The binder in this study covers a largely nonpolar surface of a nuclear transport factor 2 family protein from Gammaproteobacteria. Strands and a helix contribute methionine, leucine and phenylalanine side chains, with loops and a few charged residues alongside. All structures and binding effects described here come from computer models, and none is an experimental observation.

Target sequence: MSDEAKIRKIMELYTIGTYEGDANKLHQSFHPKAVMNGYLMGELMIATPDPFIEEMCKAPIKNATTDYKGEITYIDIAGKVATVILKEIGFPGGLSFTNYFHLIDDGSGWKIISKAFNSTP

Starting nanobody: QVKLEESGGGLVQAGGSLRLSCAASGSTSTIYFMGWFRQAPGKEREFVADITIEEGKTYYADSVKGRFTIYRDNYKNTVYLQMNSLKPEDTAVYYCNAFDVKGWKYYWGQGTQVTVSS

Backbone model:
């Protein structure tokens, strides 16, 4: 399996985990030391994935909308690191996100090490 | 933190109407939307409707479109769910929720029982 195919599987764990509110899938997609930073409706968030995973499990998107979709618009791989841009639409309240991911293969497989995001609106 | 207090549940005959209310208090300035979910015995909690607080944009589950109306009172941080043409399958505990963009946090009310008799 190519590194691109492995990275796309990690992004699937992230998108399916987000839609279903599945903590196991979301934790599998993120590196244990990952950071998650960004702007949600103009509010700055400097954090880790754990609070996000907890809230997604409490309020799974699947129970609110069927319009959720994630689309990878960019992948670039340099050895054991990668960048992915993922566009998400169909969150509750009509929210959409642009997500800038960095991934790393630290010897245990590819994982998300950083998520930087911005919401629309 | 945000506290949500629900009211307006009760027993009603099929074809009747109820209005639910949810008052938000506390640190409410960063609440982006408020809405309603419901949970019937033996089922997962399901979405009913929500409304964006600033723009007033509404979203409805297909099962309630045309029968339920969500609206807000900007001065009281209160959201209402007007439920018309009620059916026995609308019987559930109705939960208010609010989404705070500060910290990506959901808040939930205690729930109010709606029972629709045939």
């Amino acid at each position: 399996m190519s590194d691109e195919a492995k990275i796309r599987k990690i992004m699937e764990l992230y998108t399916i985990g987000t839609y279903e509110g599945d903590a196991n899938k979301l934790h599998q997609s993120f590196h244990p030391k990952a950071v998650m930073n960004g702007y949600l409706m103009g509010e700055l968030m400097i954090a880790t994935p754990d609070p996000f995973i907890e809230e997604m499990c409490k309020a799974p998107i699947k129970n609110a909308t069927t319009d959720y979709k994630g689309e990878i618009t960019y992948i670039d791989i340099a050895g054991k690191v990668a960048t992915v841009i993922l566009k998400e639409i169909g969150f509750p309240g009509g929210l959409s996100f642009t997500n800038y991911f960095h991934l790393i293969d630290d010897g245990s497989g590819w994982k998300i090490i950083s998520k930087a995001f911005n919401s629309t609106p | 933190q945000v506290k949500l207090e629900e009211s307006g549940g009760g027993l009603v005959q099929a074809g009747g109407s109820l209005r639910l209310s949810c008052a938000a208090s506390g640190s409410t300035s960063t609440i982006y939307f408020m809405g309603w979910f419901r949970q019937a015995p033996g089922k997962e909690r399901e979405f009913v409707a929500d409304i964006t607080i600033e723009e007033g944009k509404t979203y409805y589950a297909d099962s309630v479109k045309g029968r339920f109306t969500i609206y807000r009172d900007n001065y009281k941080n209160t959201v209402y769910l007007q439920m018309n043409s009620l059916k026995p399958e609308d019987t559930a505990v109705y939960y208010c929720n609010a989404f705070d963009v500060k910290g990506w946090k959901y808040y939930w009310g205690q729930g109010t029982q709606v029972t629709v008799s045939s």

Residues are numbered sequentially along each chain, without an antibody numbering scheme. Each trial makes one substitution in the nanobody and is compared with the parent sequence, the best design up to that point.

## Trial 1: Y59D

Y59D, in CDR2, raises predicted affinity. The tyrosine lies against target G93 and G94, whereas the aspartate only grazes target A64. The ring's packing therefore seems dispensable, although the contacts do not explain the gain. Y59D enters the parent sequence.

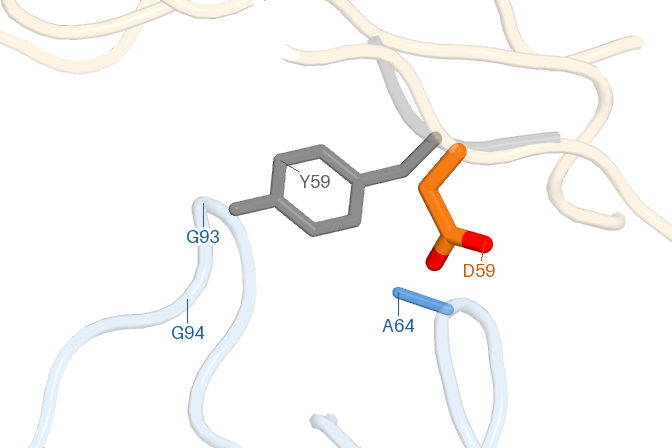
Y59D beside target A64, G93 and G94, with the old side chain in gray, the new one in orange and target residues in blue. Here and below, any dashes link polar atoms that lie close in one sampled model; the text follows the consensus of the predictions, so the two can differ.

## Trial 2: Y32N

Y32N, in CDR1, is computed to be strongly unfavorable. The tyrosine packs against target M41, G93 and L95 and hydrogen-bonds to the G93 backbone. With asparagine, the model finds no reliable binding arrangement. A short amide probably cannot replace the ring's broad nonpolar face, and Y32 stays.

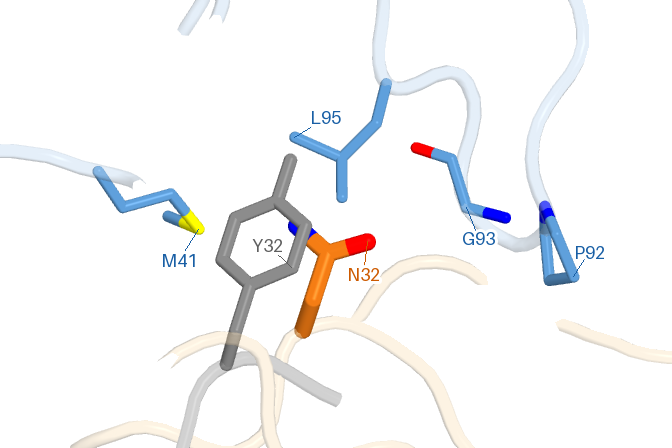
Y32N with target M41, P92, G93 and L95.

## Trial 3: F33N

F33N, also in CDR1, underperforms in silico. Phenylalanine rests on target P92 and G93, which asparagine hardly reaches. Binder T30 and V101 also lose target E43, and new contacts with target E55 and K58 do not make up the difference. The proline ring likely prefers a nonpolar neighbor, and the substitution is dropped.

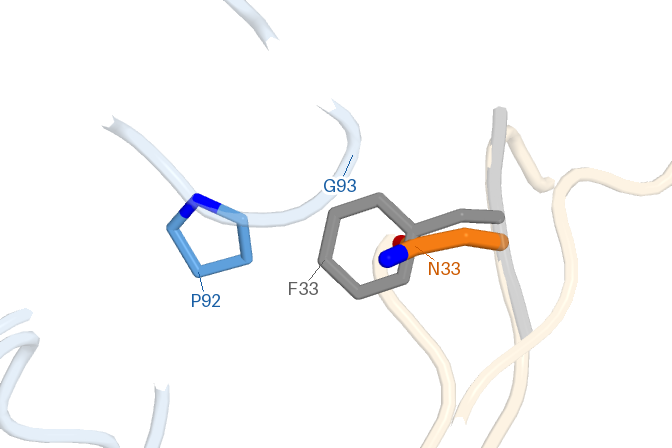
F33N next to target P92 and G93.

## Trial 4: Y32R

With Y32R, predicted affinity is much lower. No dependable pose replaces the one in which tyrosine meets target M41, G93 and L95. Arginine has ample length, but its flexibility and charge plausibly suit this nonpolar patch poorly. The parent sequence is unchanged.

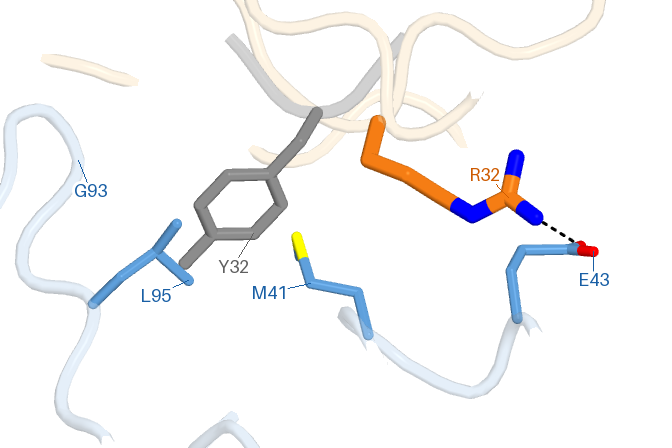
Y32R among target M41, E43, G93 and L95.

## Trial 5: Y106K

Y106K, in CDR3, underperforms by a wide margin in silico. The tyrosine packs against target A59 and makes a backbone hydrogen bond with target E55, both on a helix. Lysine might seem a natural partner for that glutamate, yet the variant cannot be placed with confidence. The ring may be needed to seat this part of the loop, and it is retained.

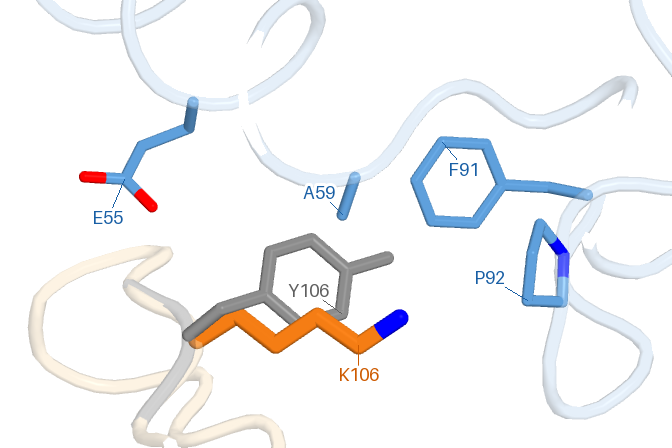
Y106K, laid onto the parent's pose, with target E55, A59, F91 and P92.

## Trial 6: Y32Q

Y32Q is computed to be highly unfavorable and is set aside. The model again settles on no convincing complex. Glutamine reaches farther than asparagine and can also form hydrogen bonds, so those properties alone appear insufficient to replace tyrosine against target M41, G93 and L95.

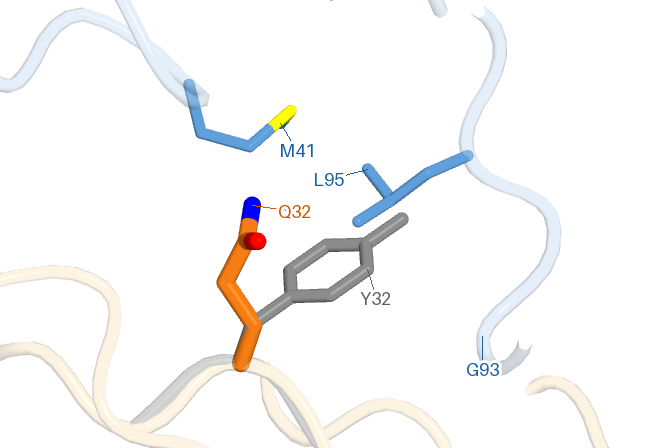
Y32Q, superimposed on the parent's pose, with target M41, G93 and L95.

## Trial 7: W104M

Predicted affinity is lower for W104M, in CDR3. Tryptophan sits in a hydrophobic pocket formed by target M36, L40, M45, F52, F91, F97 and F117. Methionine keeps L40, M45, F52 and F117 but loses the rest, while binder T30 and V101 let go of target E43. The slimmer side chain apparently underfills the pocket, so tryptophan remains.

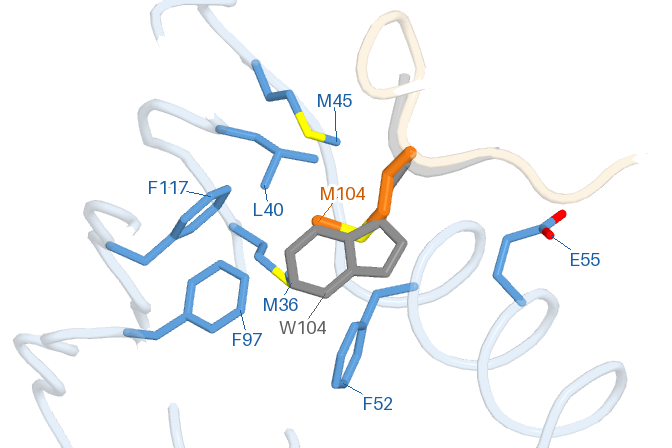
W104M with target M36, L40, M45, F52, E55, F97 and F117.

## Trial 8: Y106L

Y106L lowers predicted affinity sharply and is not kept. Leucine preserves both the backbone hydrogen bond with target E55 and the packing on target A59, so local contacts do not account for the result. The losses are elsewhere: binder T30 and V101 leave target E43, and binder T52 leaves target G93. Together with the lysine result, this suggests that the ring helps orient the nanobody.

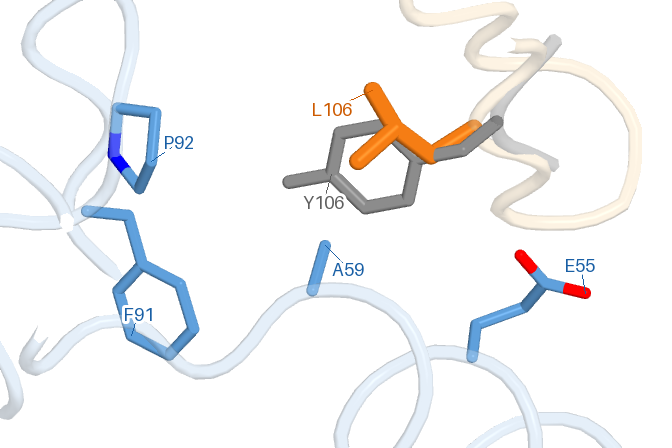
Y106L near target E55, A59, F91 and P92.

## Trial 9: Y32G

Y32G underperforms severely in silico. Glycine merely brushes target M41, giving up the packing on target G93 and L95 and the hydrogen bond to G93. Binder T30 and T52 also lose their partners, target E43 and G93 respectively. Removing the side chain seems to loosen the surrounding interface, and the parent keeps its tyrosine.

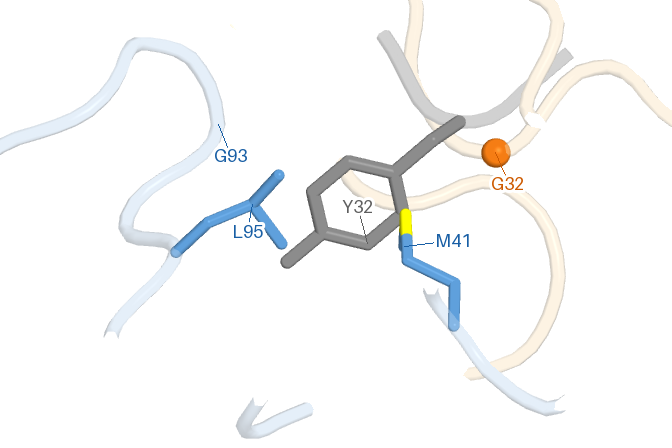
Y32G with target M41, G93 and L95.

## Trial 10: K105T

K105T, in CDR3, is computed to be unfavorable. Lysine forms a salt bridge with target E55 while lying near the like charge of target K58. Threonine removes both interactions and scarcely meets E55; binder W104 also loses target M36, and binder T30 loses target E43. The attraction probably outweighs the repulsion, and K105 stays.

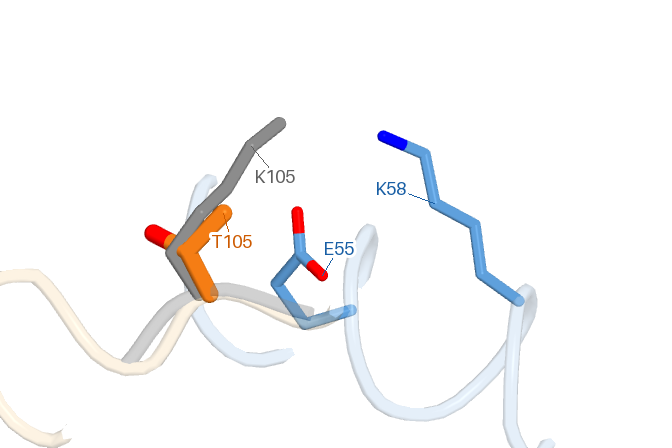
K105T beside target E55 and K58.

## Trial 11: V101L

For V101L, in CDR3, predicted affinity is far lower. Valine fits against target L40, M41 and E43, but the leucine variant yields no trustworthy pose. Both residues are hydrophobic, so shape is the likely cause: leucine is longer and branches farther from the backbone, which may crowd the site. Valine is retained.

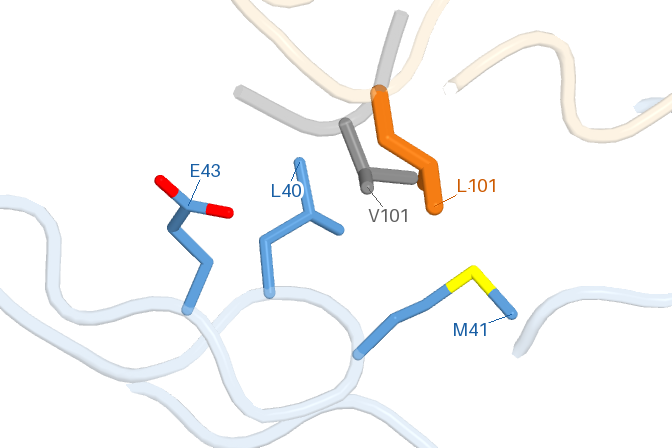
V101L with target L40, M41 and E43.

## Trial 12: K102A

K102A, in CDR3, leaves predicted affinity essentially unchanged. Lysine and alanine each make only glancing contact with target E43. An opposite charge nearby seems to add little when the two residues barely engage. The parent sequence keeps K102.

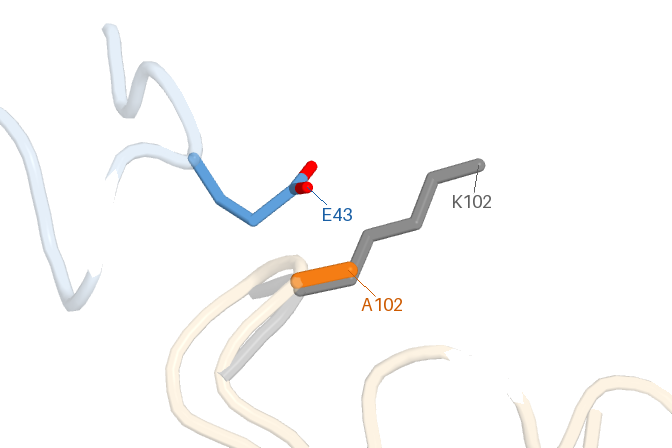
K102A near target E43.

## Trial 13: Y32T

Y32T is computed to be very unfavorable, and it is discarded. No credible pose emerges. Threonine shares tyrosine's hydroxyl group but is presumably too short to span target M41, G93 and L95, consistent with a need for the ring at this position.

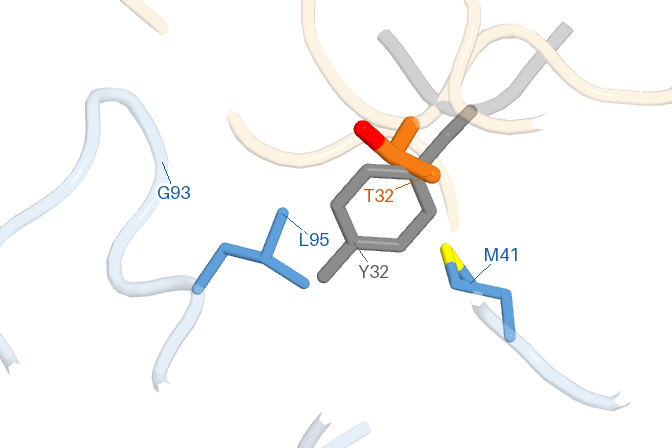
Y32T with target M41, G93 and L95.

## Trial 14: T30G

T30G, in CDR1, performs about as well as the parent in silico and is not adopted. Threonine packs on target E43, while glycine has no lasting contact. Binder V101 also loses E43 as binder K102 takes it up. Losing these particular contacts appears to cost little, so their loss is a weak explanation for the earlier setbacks.

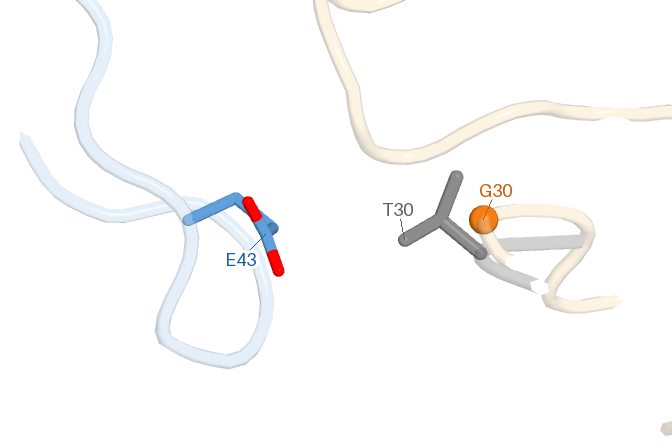
T30G near target E43.

## Trial 15: F33L

F33L outperforms the parent in silico. Leucine maintains the packing on target P92 and G93 that asparagine largely lost, suggesting that nonpolar bulk suffices without an aromatic ring. Binder K105 and Y106 gain packing on target E55, Y106 adds a backbone hydrogen bond with target K58, and binder V101 loses target E43. The E55 packing also appears with F33N, so it cannot alone explain the gain. The parent sequence now carries Y59D+F33L.

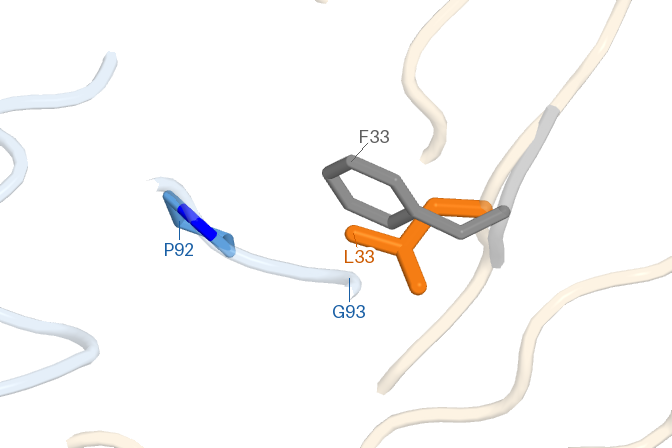
F33L against target P92 and G93.

## Trial 16: W104F

W104F gives lower predicted affinity. Phenylalanine retains target L40, M45, F52 and M56 and picks up E55, but it loses M36, F97 and F117. Binder Y106 and W108 also lose their hydrogen bonds with target K58, and binder K105 its packing on E55. As with methionine, a smaller side chain seems unable to fill the pocket, even when aromatic. W104 stays.

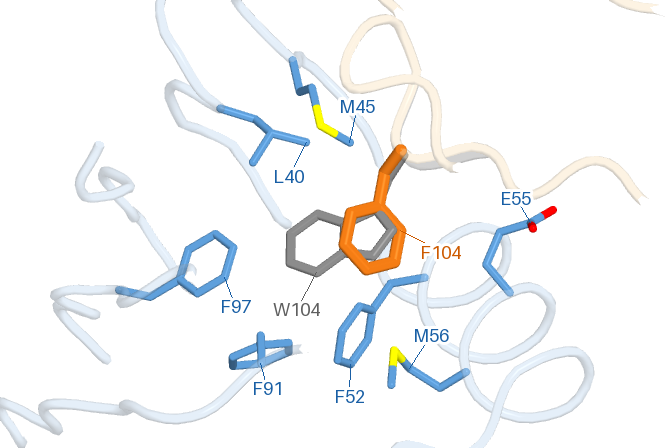
W104F with target L40, M45, F52, E55, M56, F91 and F97.

## Trial 17: T52Q

T52Q, in CDR2, is computed to be favorable. Threonine simply packs against target G93, whereas glutamine hydrogen-bonds to its backbone. Glycine leaves the main chain accessible, and the longer amide plausibly takes advantage of this. Binder K105 also no longer sits close to the like-charged target K58, which may help. T52Q is carried forward.

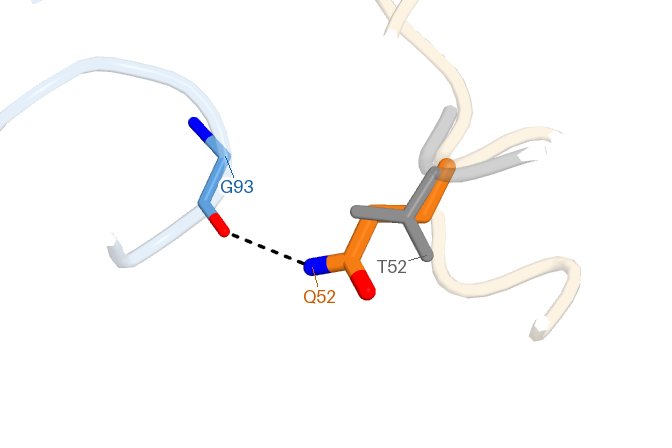
T52Q beside target G93.

## What the target wants from a binder

The best design is F33L+T52Q+Y59D, with a confidently modelled interface and much higher predicted affinity than the starting nanobody.

Final sequence: QVKLEESGGGLVQAGGSLRLSCAASGSTSTIYLMGWFRQAPGKEREFVADIQIEEGKTDYADSVKGRFTIYRDNYKNTVYLQMNSLKPEDTAVYYCNAFDVKGWKYYWGQGTQVTVSS

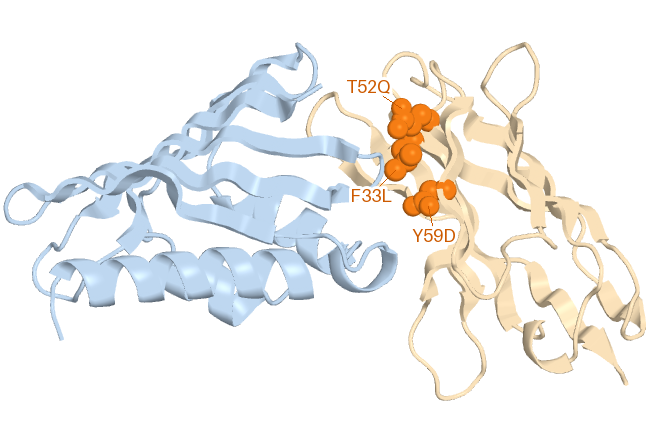
The final complex, with the target in pale blue, the binder in pale orange and the side chains at F33L, T52Q and Y59D as orange spheres.

The predictions favor a large aromatic side chain, binder W104, in the pocket formed by target M36, L40, M45, F52, F97 and F117. Beside it, they favor compact V101 against target L40 and M41. At the target loop around G93, they favor binder Y32 spanning M41 and L95, nonpolar L33 on P92, and Q52 bonding to the backbone. Binder position 59 does better with aspartate than tyrosine, for reasons that remain unclear.

Along the target helix, the models prefer binder K105 paired with E55 and Y106 lying on A59. Framework residues F37, F47 and W108 add contacts around target K58, A59, N63 and A64, though none is tested here. Binder positions 30 and 102, near target E43, tolerate the smaller residues tried.

The predictions weigh most heavily against nonaromatic replacements for binder Y32 and Y106 and against lengthening V101 to leucine. They also disfavor shrinking W104, removing the charge of K105, and placing a small polar residue at position 33.